# Antibody side chains at the surface of an SMI1/KNR4 family protein

An arginine projects from a helix of the target, an SMI1/KNR4 family protein from Gemmata obscuriglobus. In the starting antibody Fv, a glutamate paired with its charge while a phenylalanine lay against it. All structures here were computed, and the effects on binding are estimates that no experiment has checked.

Target sequence: MAVQVSCPFGHRRAQGVQSLEEVETWLGRPLPEPYRSFLAGTAVSFLAANGRTLVYGRTAVMERNDTHESRAYCPGHLMIGDNSGGVALVLSLADGQVHSVGMGAMTPDCFEPVAQSFAAWQAAGFLCAE

Starting antibody: VH: EVQLQESGAELMKPGASVKISCKATGYTTTDYFLEWIKQRPGHSLEWIGEIHLGVSRGYYNEKVKGKVTFTADASSNTAYMQLSSLTSEDSAVYYCARLDLGNDYWGQGTTLTVSS VL: DIELTQSPATLSVTPGDSVSLSCRASQSIDNRLHWYQQKSHESPRLLIKYASQSESGIPSRFSGSGSGTDFTLSINSVETEDFGVYFCQQGFRFPPTFGGGTKLDIK

Co-folded model of the target and the binder:
């Protein structure tokens, strides 16, 4: 509904790292495996070894999805990273597939396939679309 | 409380480069983004881009590619914006900001004047 | 990029007058229109988010309405501290963009 209500922060983030429980409360459902286990071990965002993909940690995943309203524009999907060139990586919460989408045209109609699962995406080094 | 302090006003010649800083205090993490906003006299606000403090990764408006470079020093919670090949069109007030609809924090602005 | 057109460019009013400021988007942006106030020599301040939601601490004389492409900021009984420039901003699609502003001047 309203993006402000979906954010437990009142648009003021805590100064520390968020717990996995806080992420799942924010999302309103359990995170799918294996992404949940990944995020449990990933407190802060990091740049993938490819030098291009910012992979979101627990705090950034909530902030980025709220800022871009990706959950409203891409129902059932979660922004999990981006290429710092206007392209987001989204995870399907239903089937675990990873797609890319332009941040200026965030809609499922514009999804490009990237990986068949989060595990495949991670194993491929967190590839991003160009 | 979060505060954003920008570097002082700059007077520059065309063709030069300049680096504006924005120091954030009140954070205990660097896993966040700072926005850069340009305002020319008599013109609207223009989003230049944002930088992730922790990994020093810039995200740019397409209109400023080649003009602007973002960097950050995570250890001092300081973001930098470098403008190159200055022209009179670069004369503006430049803001850094943390824009969390309802928790906006803005720097005081850095006035850049590019004059022959 | 989504263009926002604000009108009028300038409003000259006497304190106590009520005014409406218009912002029109080049395409539907649902309710993702935000209003900022900028007083002389100050940084912008968020007044209204999501077309109609007032920020904490904003006087009740400020209200917003609209959806889709047509949005209005209303100021009921303008006070002397309200003079300045008002900008609309869309948060619907990357990159965020701002309107050209409406300057509210004392008559």
């Amino acid at each position: 509904m309203a993006v402000q209500v979906s954010c437990p922060f009142g648009h003021r983030r805590a100064q520390g790292v968020q717990s996995l429980e806080e992420v799942e409360t924010w999302l309103g459902r359990p995170l799918p495996e294996p992404y949940r286990s990944f995020l449990a071990g990933t407190a802060v965002s990091f740049l993938a070894a490819n030098g291009r993909t910012l992979v979101y940690g627990r705090t950034a995943v909530m902030e980025r999805n709220d800022t871009h309203e990706s959950r409203a524009y891409c129902p059932g999907h979660l922004m999990i990273g981006d290429n710092s060139g206007g392209v987001a990586l989204v995870l399907s919460l239903a089937d675990g597939q990873v797609h890319s989408v332009g941040m200026g045209a965030m809609t499922p109609d514009c999804f490009e396939p990237v990986a068949q699962s989060f595990a495949a995406w991670q194993a491929a080094g967190f590839l991003c679309a160009e | 409380e979060v505060q954003l302090q920008e570097s002082g006003a700059e007077l520059m010649k065309p063709g030069a480069s300049v680096k504006i800083s924005c120091k954030a205090t009140g954070y205990t993490t660097t896993d966040y983004f700072l926005e850069w906003i340009k305002q020319r006299p008599g013109h609207s606000l223009e989003w230049i881009g944002e930088i992730h403090l922790g990994v020093s990764r810039g995200y740019y408006n397409e209109k400023v590619k080649g003009k602007v470079t973002f960097t950050a020093d995570a250890s001092s919670n300081t973001a930098y914006m470098q403008l190159s090949s200055l022209t009179s069109e670069d004369s503006a007030v430049y803001y850094c900001a943390r824009l969390d609809l309802g928790n906006d924090y803005w720097g005081q602005g850095t006035t850049l004047t590019v004059s022959s | 990029d989504i263009e926002l057109t604000q009108s009028p460019a300038t409003l000259s009013v006497t304190p106590g007058d009520s005014v409406s400021l218009s912002c029109r988007a080049s395409q539907s942006i649902d309710n993702r229109l935000h209003w900022y106030q900028q007083k002389s020599h100050e940084s912008p301040r968020l007044l209204i988010k999501y077309a109609s939601q007032s920020e904490s601490g904003i006087p009740s004389r400020f209200s917003g309405s609209g959806s889709g492409t047509d949005f209005t900021l209303s100021i009921n009984s303008v006070e002397t501290e309200d003079f300045g420039v008002y900008f609309c901003q869309q948060g619907f699609r990357f990159p965020p963009t701002f309107g050209g502003g409406t300057k509210l001047d004392i008559k």

Antibody residues are marked HC (heavy chain) or LC (light chain) and numbered sequentially along each chain. The arginine was target Arg64, and its partners were HC Glu50 and HC Phe33. Each mutant was compared with the parent sequence, meaning the best design up to that point.

## The CDR2 loops and their neighbors

LC Y50W enlarged a CDR2 tyrosine that only grazed target Glu69. Predicted affinity decreased. The tryptophan found no lasting partner, so its extra bulk apparently offered nothing here, although HC Thr29 gained a contact with target Gly16.

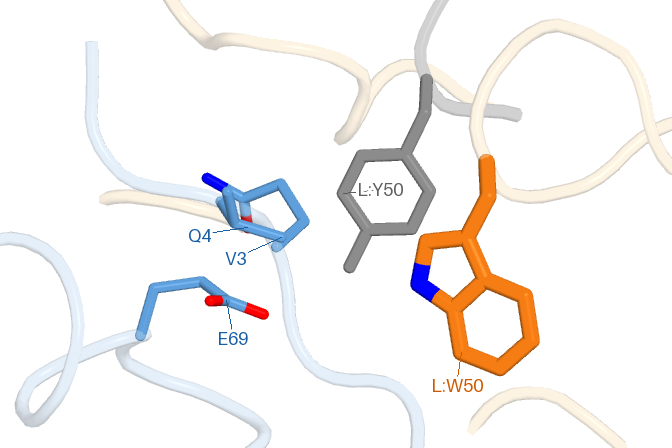
LC Y50W near target Val3, Gln4 and Glu69, with the old side chain in gray, the new one in orange and target residues in blue. Here and below, any dashes link polar atoms that lie close in one sampled model; the text counts only contacts that most of the models share.

HC G58P placed proline at a CDR2 glycine in marginal contact with target Ser84. Predicted binding was greatly reduced, and the complex could not be modeled reliably. Proline restricts the backbone and may have distorted the segment carrying HC Arg57 and HC Tyr59, both of which hydrogen-bonded to the target.

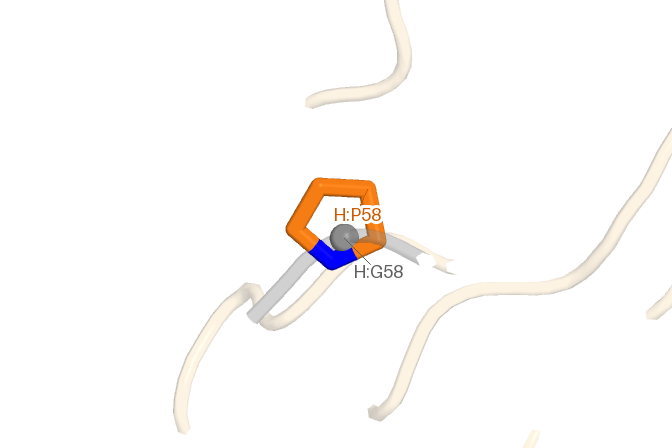
HC G58P, with no target residue close enough to be drawn.

HC R57G was paired with LC K49T. The arginine had rested on target Leu47 and Ser84 and hydrogen-bonded to Ser84 and the Gly51 backbone, whereas the framework lysine merely brushed target His11. Predicted affinity fell sharply, with no dependable binding orientation. Losing the well-connected arginine was the likelier cause, but the mutations were not separated.

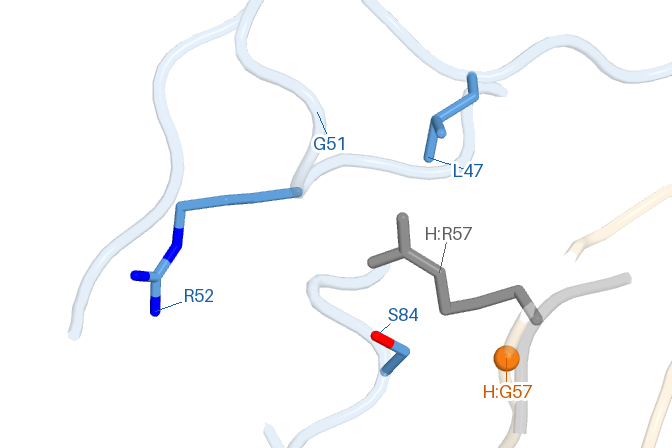
HC R57G superimposed on the parent complex, with target Leu47, Gly51, Arg52 and Ser84.

## HC CDR1 and CDR3

In HC CDR3, N103F replaced an asparagine that hydrogen-bonded to the backbone of target Gly10. The mutation was computed to be highly unfavorable, and the antibody's placement became uncertain. A phenyl ring cannot make that bond and may also have crowded the target loop.

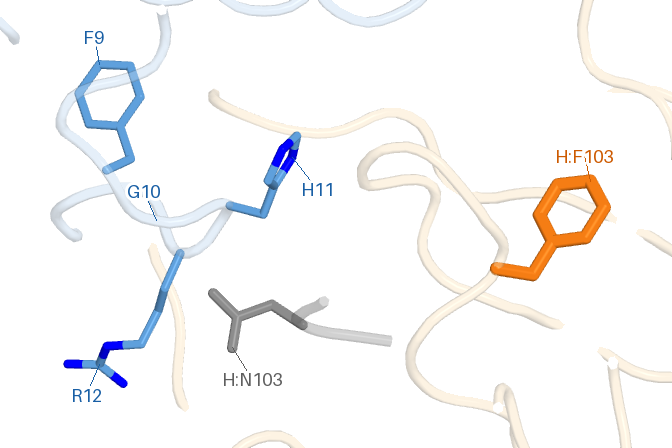
HC N103F superimposed on the parent complex, beside target Phe9, Gly10, His11 and Arg12.

The next mutant combined HC G26S and F33K in CDR1. The glycine had scarcely reached target Gln15, while the phenylalanine lay against target Leu54 and Arg64. The pair was predicted to be strongly deleterious, and no trustworthy complex emerged. Lysine plausibly traded a nonpolar contact for repulsion from Arg64, though the serine may have contributed.

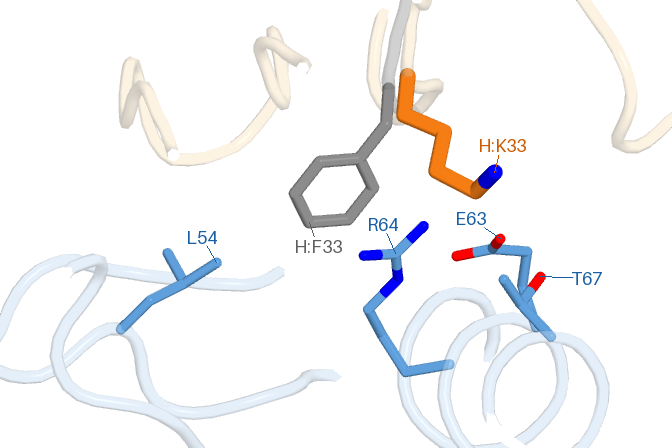
HC F33K superimposed on the parent complex, facing target Leu54, Glu63, Arg64 and Thr67.

HC T29H altered a CDR1 threonine that had no consistent contact with the target. Predicted affinity increased, and this mutant became the parent sequence. The histidine settled against target Gly16 and Val17, suggesting that its ring spanned a gap that the shorter threonine had left open.

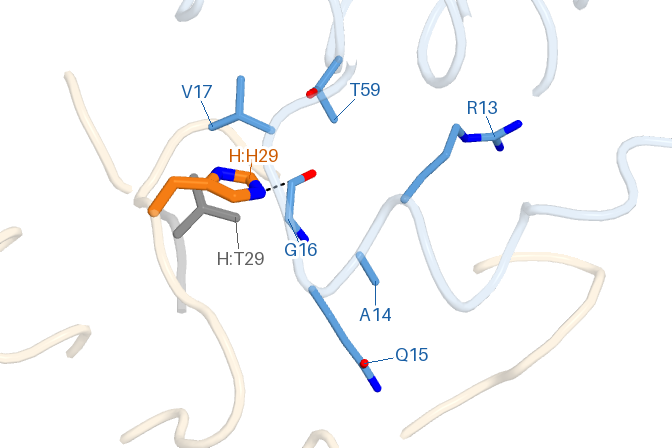
HC T29H beside target Gln15, Gly16 and Val17.

HC Y27L and D31E were then combined with LC Y50R and F92Q. HC Tyr27 had touched target Gln15, and HC Asp31 had contacted target Val44 and hydrogen-bonded to both the side chain and backbone of Ser45. LC Tyr50 by now hydrogen-bonded to target Glu69, while LC Phe92 met target Tyr73 through packing and a backbone hydrogen bond. Predicted binding was severely reduced, leaving no credible model of the complex. Even the charge-conserving glutamate could have overshot Ser45, but the loss could not be assigned to any one mutation.

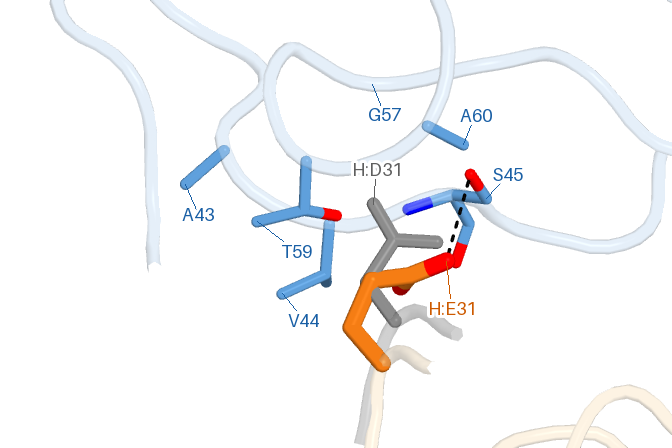
HC D31E near target Val44, Ser45 and Thr59.

Another mutant joined HC F33W and R98L with LC Q53E and G91Y. HC Phe33 had covered target Leu54 and Arg64. HC Arg98 and LC Gly91 only skimmed target Glu63 and Glu69, respectively, and LC Gln53 had no regular partner. The combination was computed to be favorable, and all four mutations were carried forward.

HC Trp33 kept the old contacts, added target Tyr56 and Ala60, and hydrogen-bonded through its backbone to target Arg13. HC Leu98 also reached Arg13, LC Glu53 met target Phe9, and LC Tyr91 met target Thr67, while HC Arg57 lost its bond to target Gly51. Broader coverage by the indole was a plausible benefit, but this mutant did not isolate it.

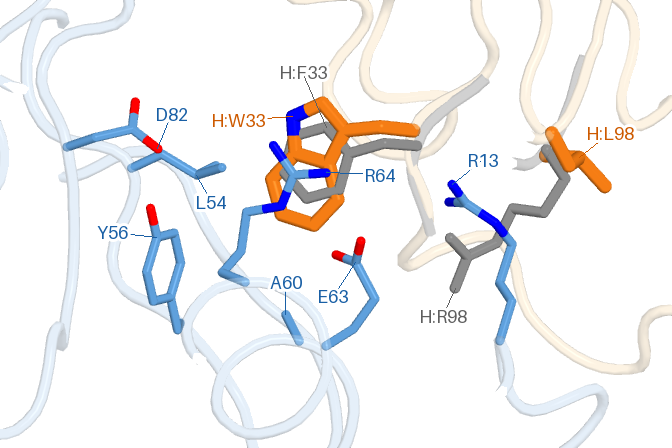
HC F33W and R98L among target Arg13, Leu54, Tyr56, Ala60, Glu63 and Arg64.

HC D100L removed a CDR3 aspartate that touched target Thr67 and formed a salt bridge with target Arg13, but also lay near the like charge of Glu63. Predicted affinity rose, and the leucine joined the parent sequence. It made only faint contact with Thr67. However, HC Leu101 now packed against Glu63, and HC His29 bonded to the target Gly16 backbone, while light-chain packing showed both gains and losses. Relief of repulsion, or of the cost of burying a carboxylate, probably outweighed the lost salt bridge.

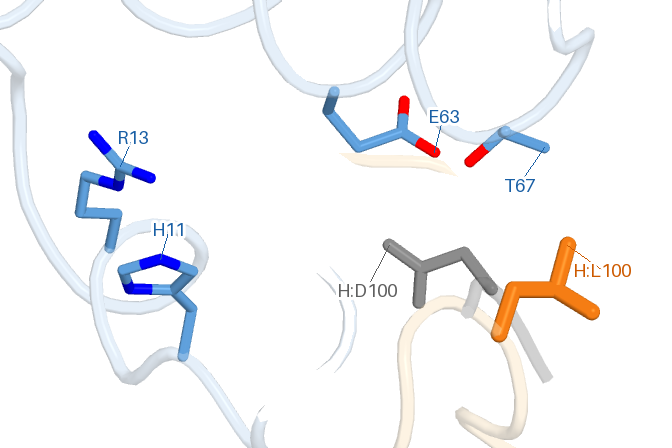
HC D100L with target His11, Arg13, Glu63 and Thr67.

## HC CDR2 and the base of CDR3

HC H52Y enlarged a CDR2 histidine that rested on target Leu54. Predicted affinity decreased steeply. The tyrosine retained Leu54 and reached target Ser45, but HC Asp31 stopped packing against Ser45, HC Val55 left Leu54, and HC Thr28 lost its bond to the target Gln15 backbone. The larger ring seemed to gain surface at its neighbors' expense.

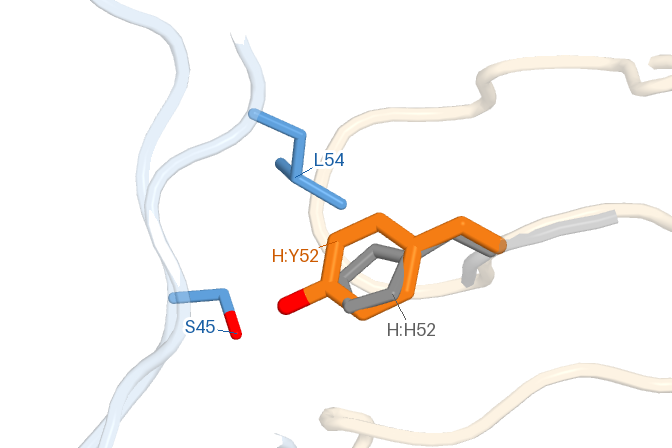
HC H52Y beside target Ser45 and Leu54.

HC L98R restored the original arginine at the base of CDR3, where the leucine no longer held a steady target contact. The reversion was predicted to be deleterious. The arginine formed a salt bridge with target Glu63 but also approached the positive charge of Arg64. The antibody shifted, breaking the hydrogen bonds from HC Arg57 to target Ser84 and from HC Tyr59 to target Asp82. Leucine's advantage therefore probably lay in keeping a disruptive charge out of this position.

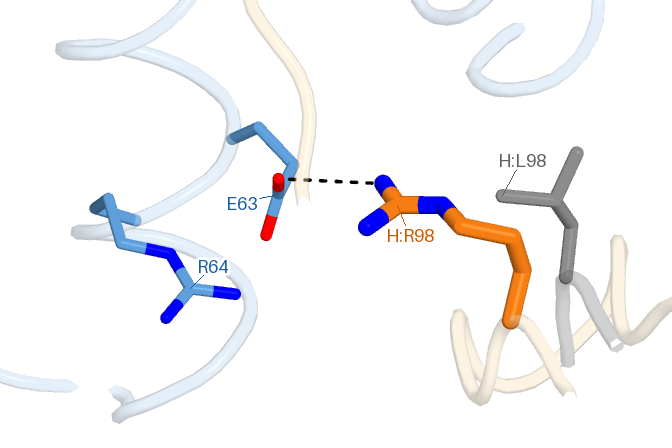
HC L98R near target Glu63 and Arg64.

HC R57T shortened the CDR2 arginine, which in this parent sequence lay along target Arg52 and Ser84 and hydrogen-bonded to Ser84 and the backbones of Arg52 and Asn83. Predicted binding was much reduced. Threonine touched target Leu47 and Ser84 but made none of those bonds, and new light-chain contacts did not compensate. Together with the earlier glycine mutant, this suggested a need for arginine's reach and hydrogen-bond donors.

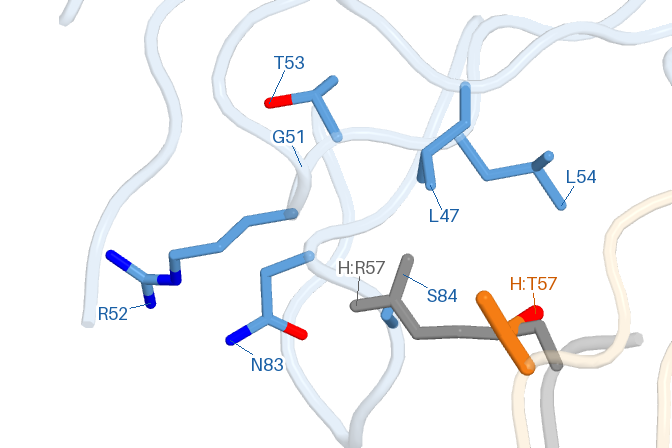
HC R57T among target Leu47, Arg52, Asn83 and Ser84.

HC Y32I, at a CDR1 tyrosine without a persistent target contact, was combined with HC H52Y, at the histidine adjoining target Leu54. The pair was computed to be very unfavorable, and the binding orientation was unresolved. H52Y alone had already caused a large predicted loss, so the result said little about isoleucine except that it offered no rescue.

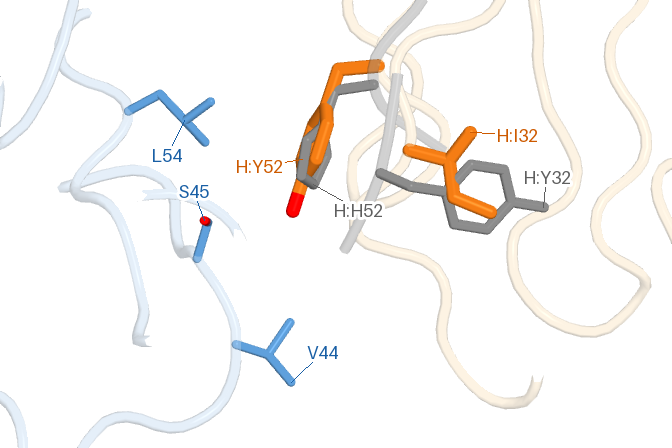
HC H52Y and Y32I with target Val44, Ser45 and Leu54.

## The helical face and the rim

HC L101Y was introduced with LC D30L. The CDR3 leucine had lain across target Glu63, Asp66 and Thr67, whereas the LC CDR1 aspartate had no stable partner. Predicted binding was improved, and both mutations entered the parent sequence.

HC Tyr101 covered Glu63 and Asp66, while HC Leu100 and LC Tyr91 packed against Thr67. LC Arg32 regained packing with target Glu69, although HC His29 lost its hydrogen bond. An uncharged ring with a polar tip may have suited the acidic helix. LC Leu30 remained out of contact, but an indirect benefit from removing the aspartate could not be excluded.

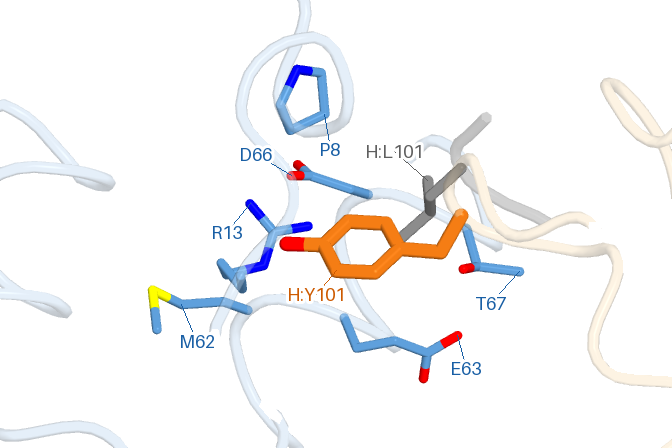
HC L101Y alongside target Glu63, Asp66 and Thr67.

HC W33F and N103H came together with LC E55Y and F94I. HC Trp33 had spanned target Leu54, Tyr56, Ala60 and Arg64, and HC Asn103 lightly touched target Arg12. LC Glu55 formed a salt bridge with Arg12, and LC Phe94 covered target Thr67 and His68. Predicted affinity fell substantially. HC Phe33 gave up Tyr56 and Ala60, LC Tyr55 lost the salt bridge, and LC Ile94 kept only His68. These losses probably outweighed gains such as HC His103 reaching target Ala14, though their individual shares were unknown.

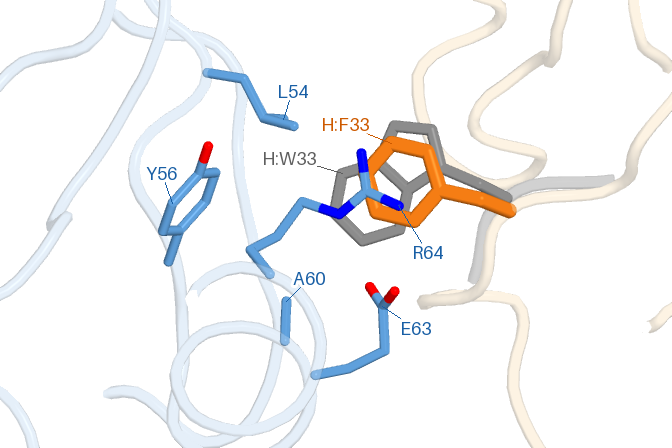
HC W33F facing target Leu54, Tyr56, Ala60 and Arg64.

HC Y27W enlarged the CDR1 ring that lay against target Gln15. The mutation was predicted to be essentially neutral, and the parent sequence was retained. The antibody shifted and the tryptophan contacted target Ala14 instead, apparently exchanging one contact for another of similar value.

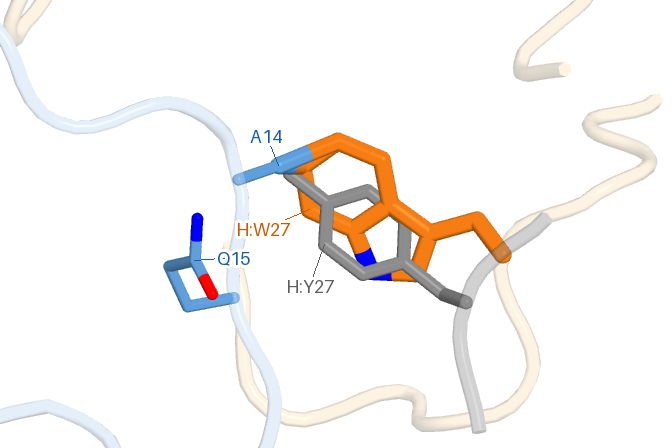
HC Y27W beside target Ala14 and Gln15.

HC Y101D put aspartate in place of the CDR3 tyrosine covering target Glu63 and Asp66. Predicted affinity dropped markedly. The aspartate touched only Glu63, and new contacts from LC Tyr50 to target Pro8 and Phe9 did not make up the difference. Leucine and tyrosine had both been accommodated here, so a short, negative side chain probably sacrificed packing and repelled the helix's carboxylates.

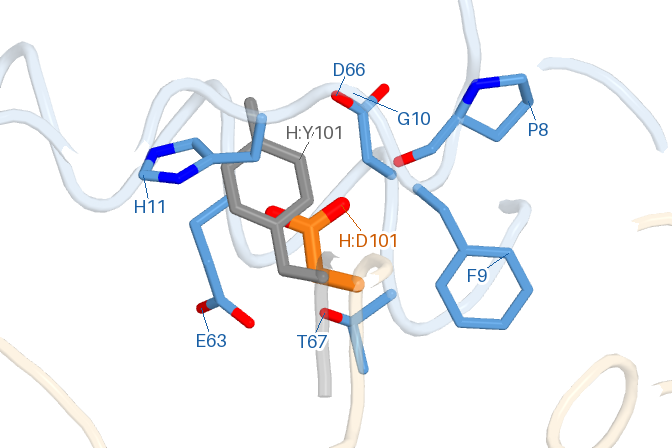
HC Y101D near target Glu63, Asp66 and Thr67.

## What the target asks of a binder

The best design carried HC T29H, F33W, R98L, D100L and L101Y, with LC D30L, Q53E and G91Y. Its interface was modeled with confidence, and its predicted binding was greatly improved over the start.

Final antibody: VH: EVQLQESGAELMKPGASVKISCKATGYTHTDYWLEWIKQRPGHSLEWIGEIHLGVSRGYYNEKVKGKVTFTADASSNTAYMQLSSLTSEDSAVYYCALLLYGNDYWGQGTTLTVSS VL: DIELTQSPATLSVTPGDSVSLSCRASQSILNRLHWYQQKSHESPRLLIKYASESESGIPSRFSGSGSGTDFTLSINSVETEDFGVYFCQQYFRFPPTFGGGTKLDIK

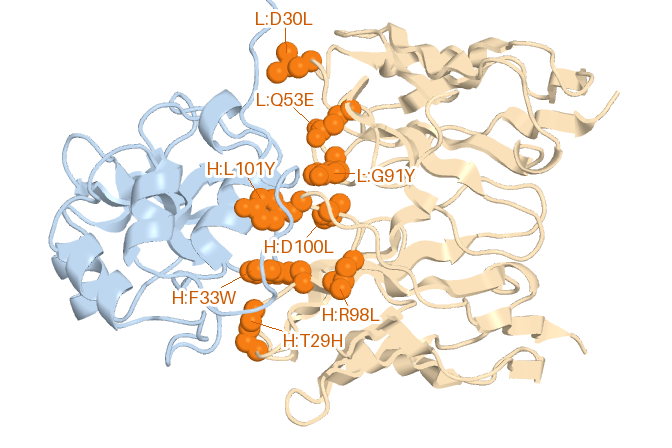
The final complex, with the target in pale blue, the antibody in pale orange and side chains that differ from the start as orange spheres.

At the center, the predictions favored a broad aromatic at HC 33 over target Leu54, Tyr56, Ala60 and Arg64, with HC Glu50 pairing with Arg64. Beside it, they favored a compact histidine at HC 52, a long hydrogen-bonding arginine at HC 57 and glycine over proline at HC 58. Toward the helix bearing target Glu63 and Asp66, they preferred uncharged side chains: leucine at HC 98 and 100 and, with less certainty, tyrosine at HC 101. Histidine at HC 29 extended the interface to target Gly16.

Other contacts of the best model were not tested singly. HC Asp31 and Tyr59 hydrogen-bonded to target Ser45 and Asp82, LC Arg32 and Glu55 formed salt bridges with target Glu69 and Arg12, and LC Tyr91, Phe92 and Phe94 covered target Thr67, His68 and Tyr73.

The predictions argued against larger rings at HC 52, HC 103 and LC 50, a short side chain at HC 57, and aspartate at HC 100 or 101. They also disfavored arginine at HC 98, where, as at HC 100, a salt bridge came with a like charge close by.